# Reshaping a helical minibinder against a haloarchaeal phosphatase

The target is a dual specificity protein phosphatase from Haloarculaceae: MDDAYRFAPAAPDEEYVHGAAAPGWHSAADQAVAVSAWIEFMRDRGIRRVCCLLPGADADGCGYNLEEYTAAFGEDNVVHAPLLDRQLGDSTVLEETILPFLEESVRRDEPVVVQGLSGLGRTGQVLAAWLVYGRGYQPDRAVETVEAMGRYPEEPIEFDRTTEEDLLGHLETVG

The starting binder has 65 residues: NSEEIRELDARSAELYAQIVAVMEEHGLDTDFLRSLLDNIMEEKNPKIRVKILEGFLKYAEYEAQ

The site centres on a target helix bearing Arg141 to Met149 and the loop after it, Gly150 to Tyr152, with Glu154 just beyond. The target's N-terminal stretch, including Arg6 and Pro12, lies alongside. The binder meets this surface with helices 2 and 3 and their connecting loop.

All structures and binding effects here are computed, and none is measured. Each design is built on and compared with the template, meaning the best design so far.

## Helix 3 and the loop before it

The first design pairs Ile48→Leu with Lys51→His and is predicted to bind far worse. In the template, both helix 3 residues rest against target Tyr152, and Lys51 forms a salt bridge with target Glu154. The model cannot place the variant reliably. A shorter, mostly neutral histidine probably gives up that bridge, though either swap could be responsible.

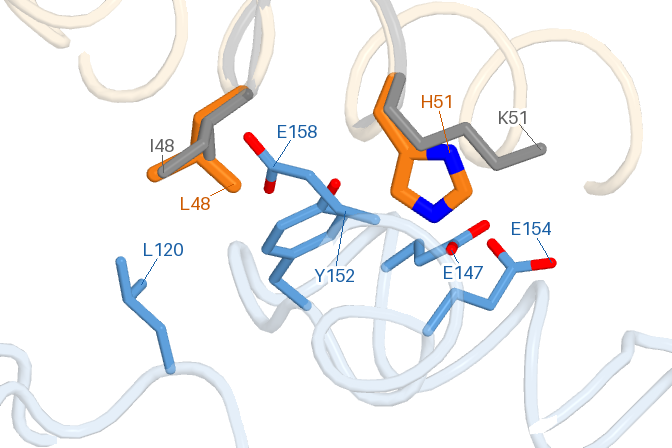
Ile48→Leu and Lys51→His overlaid on the template's pose near target Tyr152 and Glu154, with old side chains gray, new ones orange and target residues blue. These views use one predicted model apiece and draw its polar contacts as dashes; the text counts only contacts that most of the models share.

Thr30→Ser, Asn45→Gly, Ile52→Leu and Tyr59→Phe together are computed to be strongly unfavorable. The two loop positions have no lasting hold on the target, whereas Ile52 covers target Glu147 and Gly150 to Tyr152, and Tyr59 covers target Pro12, Thr145 and Ala148. The helix swaps are thus likelier causes, but there is no dependable structure to check.

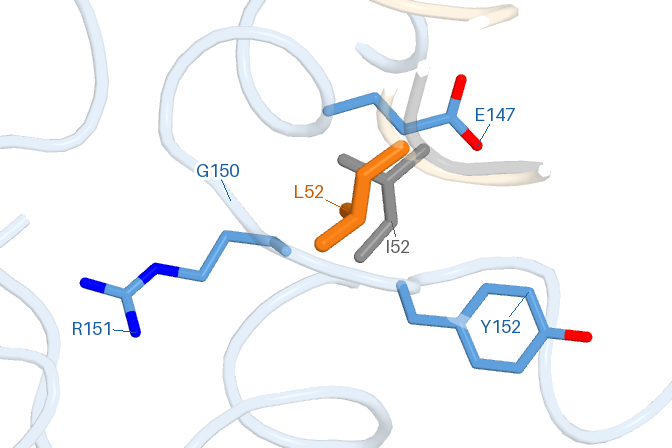
Ile52→Leu overlaid on the template's pose, beside target Glu147, Gly150, Arg151 and Tyr152.

With Glu43→Asp alone, the design is much less likely to bind, by the model. The loop glutamate pairs with target Arg6, while the variant's placement is uncertain. Aspartate keeps the charge but is one carbon shorter, suggesting that reach matters.

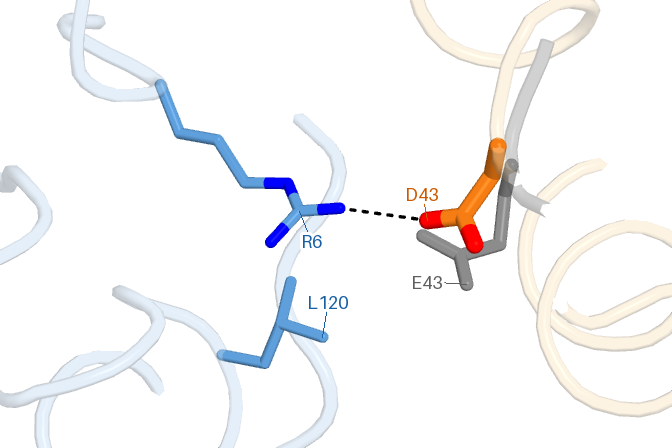
Glu43→Asp with target Arg6 and Leu120.

Ile52→Arg is predicted to bind far worse. Isoleucine's fit against the target's Gly150 loop gives way to no clear binding mode. A long, charged side chain may be hard to accommodate so close to the target backbone.

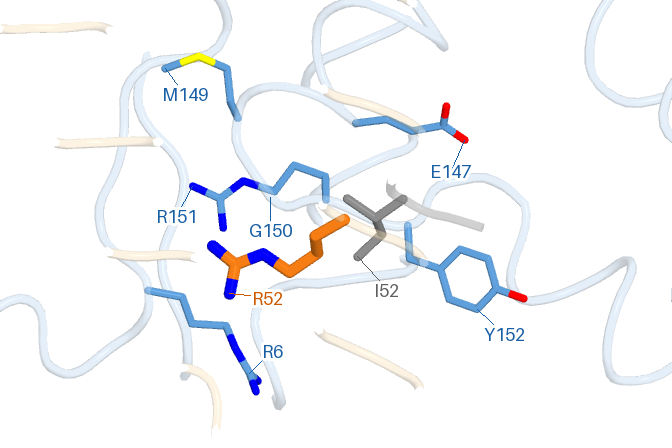
Ile52→Arg among target Glu147, Gly150, Arg151 and Tyr152.

Combining Ser35→Gly with Tyr59→Phe is computed to be unfavorable. Ser35 makes no stable target contact, Tyr59 lies on the target's Pro12 and Ala148 patch, and the variant has no trustworthy pose. Glycine may loosen helix 2, or the tyrosine hydroxyl may matter; this design cannot separate the two.

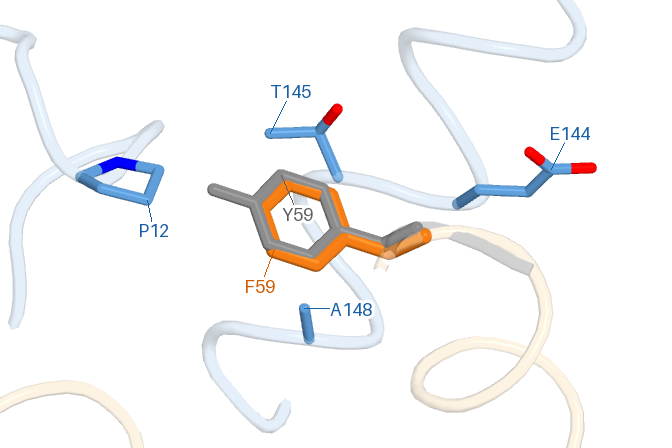
Tyr59→Phe near target Pro12, Thr145 and Ala148.

Ile52→Gln is predicted to bind far better and becomes the template. Where isoleucine offers only packing, glutamine hydrogen-bonds to the backbone of target Gly150 and Arg151 while still touching Gly150. Binder Ile40 also shifts from target Gly150 to Ala148. A slender, neutral side chain seems to suit this spot, and the amide can also satisfy the loop's polar backbone.

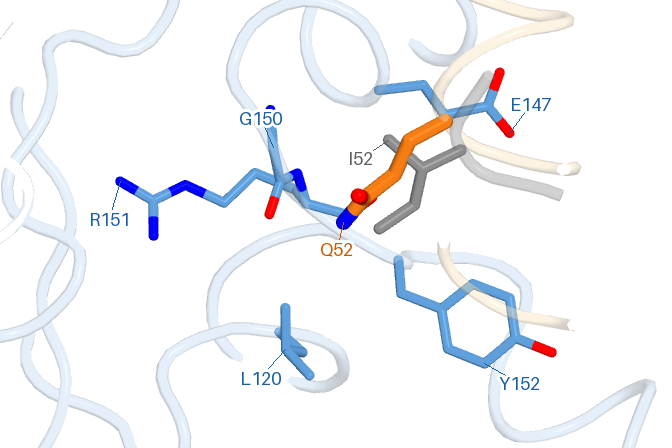
Ile52→Gln beside target Gly150, Arg151 and Tyr152.

## Along the target helix and its adjoining loop

Asn39→Phe, Gly55→Arg, Lys58→Arg and Glu63→Gln make binding much less likely, by the model. In the template, Asn39 grazes target Met1 and Asp3, Gly55 grazes target Glu144 and Glu147, Lys58 leans on target Glu144, and Glu63 pairs with target Arg141. No convincing complex emerges, and the loss cannot be assigned to one swap.

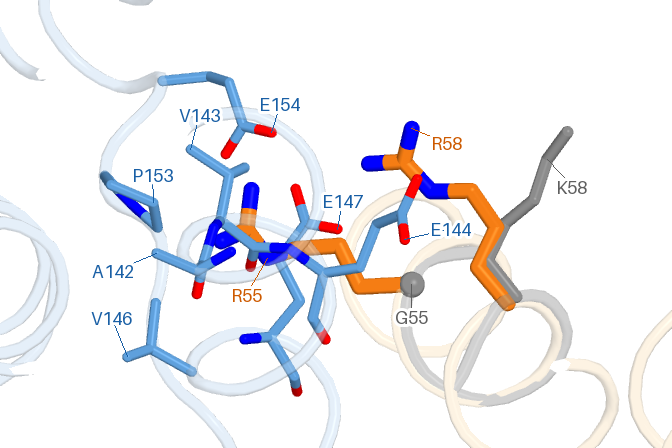
Gly55→Arg and Lys58→Arg overlaid on the template's pose, near target Glu144 and Glu147.

Ser35→Met with Gln52→Asn is computed to be strongly unfavorable. Met35 gains only a glancing contact with target Met1. Asn52 still hydrogen-bonds to the target backbone, but at Glu147 and Arg151 instead of Gly150 and Arg151. Backbone bonds alone are apparently not enough: the shorter side chain may strain the fit, although Met35 could share the blame.

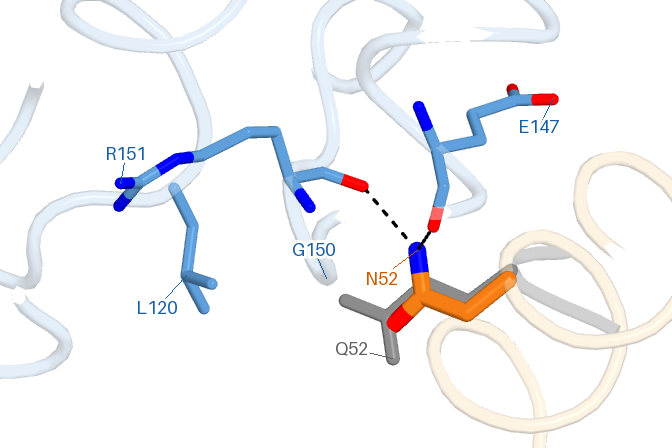
Gln52→Asn with target Glu147, Gly150 and Arg151.

The Gly55→Tyr design is predicted to bind far worse. Glycine just brushes target Glu144 and Glu147, and with tyrosine the model finds no reliable arrangement. The two helices probably approach too closely to admit a ring.

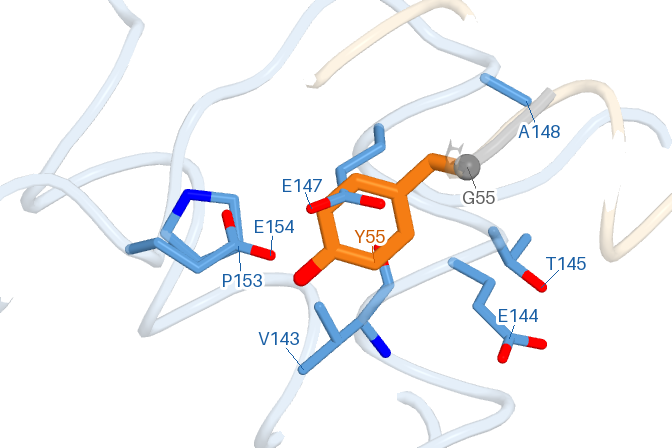
Gly55→Tyr overlaid on the template's pose, against target Glu144, Glu147 and Ala148.

Gly55→Arg, now on its own, is computed to be strongly unfavorable. The target glutamates near the glycine might seem natural partners for arginine, yet no well-defined complex forms. As with tyrosine, lack of room is the likely explanation.

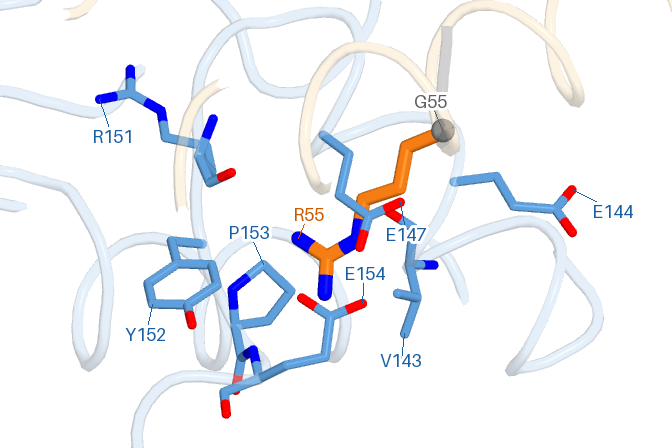
Gly55→Arg overlaid on the template's pose, near target Glu144, Glu147 and Glu154.

Ile48→Tyr leaves predicted binding about unchanged, so the template stays. Tyrosine keeps isoleucine's contact with target Tyr152 and also reaches target Leu120. This position appears to have room to spare, but the extra contact brings no clear gain.

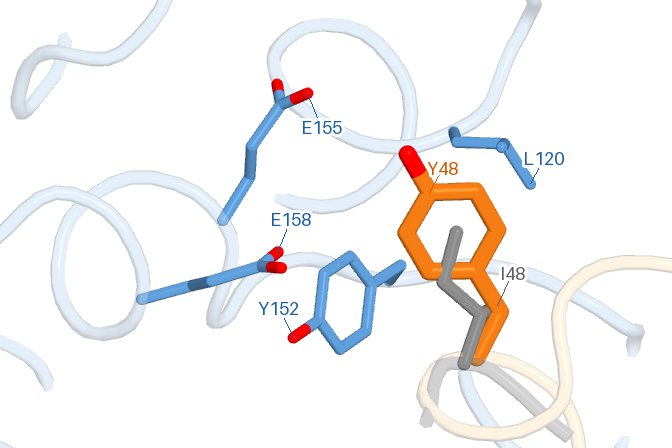
Ile48→Tyr with target Leu120 and Tyr152.

After Tyr59→Met, the binder is much less likely to bind, by the model. Methionine still touches target Pro12 and Ala148. Elsewhere, binder Ser35 and Gln52 gain contacts with target Met1 and Glu147 respectively, while binder Glu63 loses its salt bridge to target Arg141. A flexible chain may support this end of helix 3 less well than a broad ring.

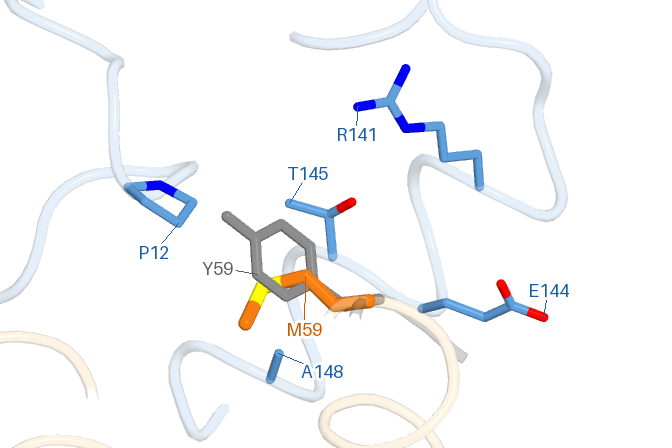
Tyr59→Met near target Pro12, Arg141 and Ala148.

## The shared face of helices 2 and 3

Phe32→Pro with Ile48→Val is predicted to bind better, and both swaps enter the template. Proline gives up phenylalanine's contact with target Pro12, while valine stays on target Tyr152. Binder Lys47 gains a salt bridge to target Glu158, and binder Lys51 keeps its bridge to target Glu154 but no longer packs against it. The new charge pair may help, though the contacts do not clearly explain the gain.

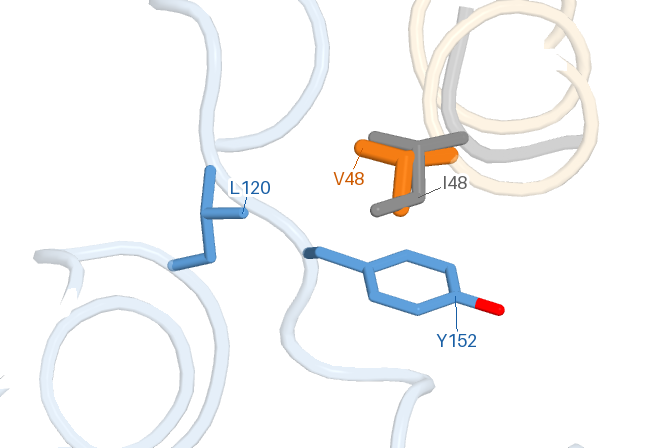
Ile48→Val beside target Leu120 and Tyr152.

Lys51→Asn and Lys58→Phe together are computed to be strongly unfavorable. Lys51 engages target Tyr152 and Glu154, and Lys58 lies on target Glu144; without them the binder's position is unresolved. Removing positive charges opposite an acidic surface is a plausible cause, with neither swap isolated.

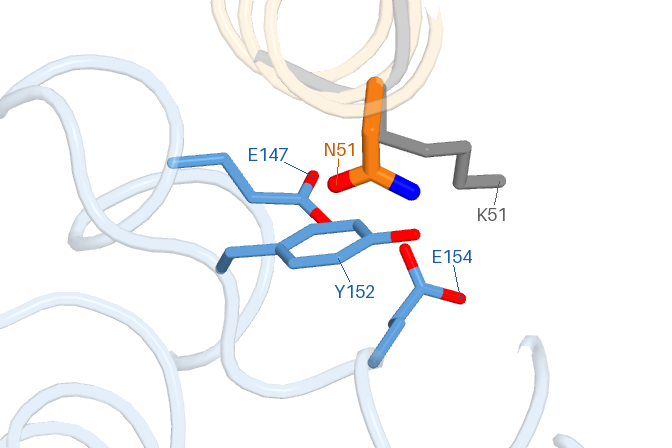
Lys51→Asn overlaid on the template's pose, with target Glu147, Tyr152 and Glu154.

A design carrying Pro32→Phe, Leu36→Met, Lys44→Arg and Val48→Ile is more likely to bind, by the model, and becomes the template. Restored Phe32 lies against target Pro9, Pro12 and Met149. Met36 keeps leucine's contact with target Met149 and adds Ala8, and binder Leu33 now meets target Pro12. Ile48 remains on target Tyr152, and Arg44 has no persistent target partner. Binder Lys47 loses its bridge, while Lys51 again packs against target Glu154. Broader hydrophobic packing by helix 2 may explain the improvement, but no single swap can take the credit.

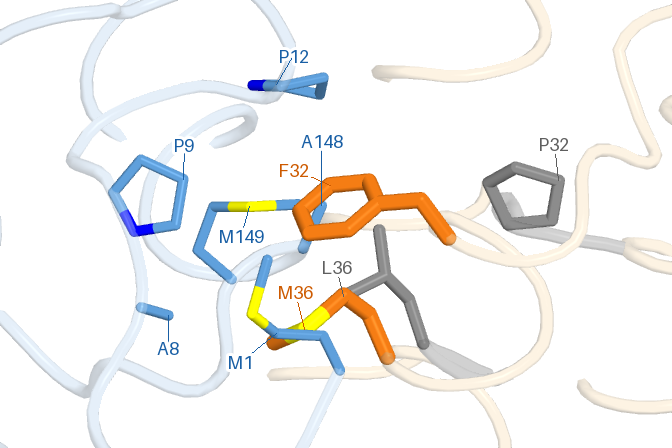
Leu36→Met and Pro32→Phe among target Ala8, Pro9, Pro12 and Met149.

The binder swaps Arg6→Glu, Gln52→Met, Tyr59→Trp and Glu63→Ala are computed to be roughly neutral and are not kept. Position 6, in helix 1, stays out of the interface. Met52 rests on target Gly150 and Arg151 without glutamine's hydrogen bonds, Trp59 covers the same patch as tyrosine, and Ala63 drops the bridge to target Arg141. Binder Ile40 regains target Gly150. Methionine's similar shape may supply much of what glutamine does, or gains and losses may cancel.

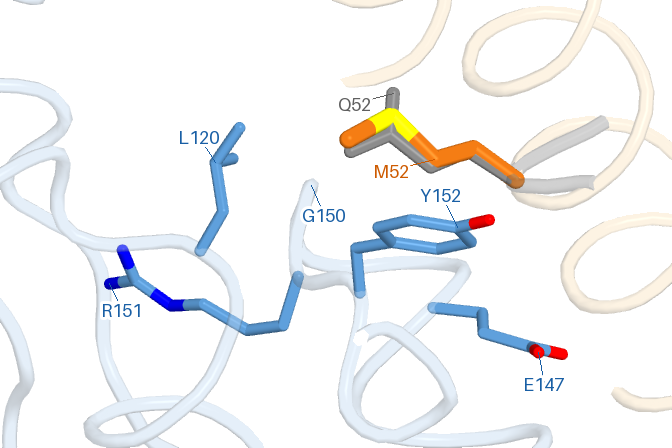
Gln52→Met beside target Gly150, Arg151 and Tyr152.

With Gln52→His, the design is predicted to bind far worse. Glutamine bonds to the backbone of target Gly150 and Arg151, whereas histidine yields no credible pose. It can also form hydrogen bonds, so its rigid, wider ring is the likelier problem.

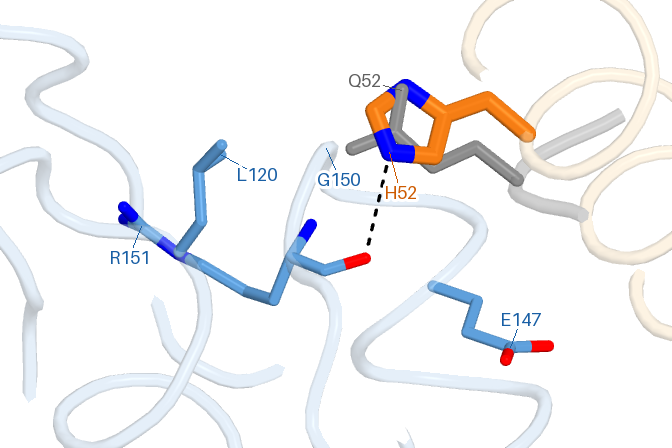
Gln52→His with target Glu147, Gly150 and Arg151.

## The whole interface

The best design carries Leu36→Met, Lys44→Arg and Ile52→Gln relative to the start, and is predicted to bind far better than it, with a confidently modelled interface: NSEEIRELDARSAELYAQIVAVMEEHGLDTDFLRSMLDNIMEERNPKIRVKQLEGFLKYAEYEAQ

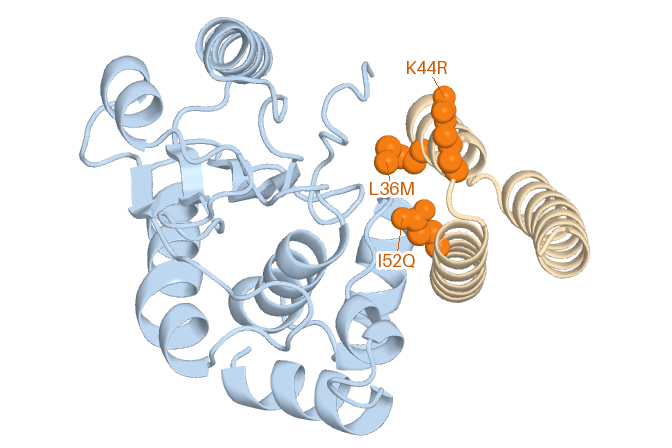
The final complex, with the target pale blue, the binder pale orange and side chains that differ from the start as orange spheres.

The predictions favor a slender, neutral side chain at binder position 52, against target Gly150 and Arg151. Glutamine has the clearest support, and methionine is tolerated in one combination. Arginine and histidine fare badly alone, as do leucine and asparagine alongside other swaps.

Around that centre, the model prefers glycine at binder position 55 and a large aromatic at 59, over target Pro12 and Ala148. It accepts several hydrophobic shapes at 48, against target Tyr152. Binder Phe32 and Met36 suit the patch around target Pro12 and Met149, though Phe32 is not essential.

The favored designs also keep binder Glu43 opposite target Arg6, Lys51 opposite target Glu154 and Lys58 beside target Glu144, although the lysines are changed only in combinations. The predictions argue against shortening Glu43, removing those positive charges, adding bulk at 55 or losing the ring at 59.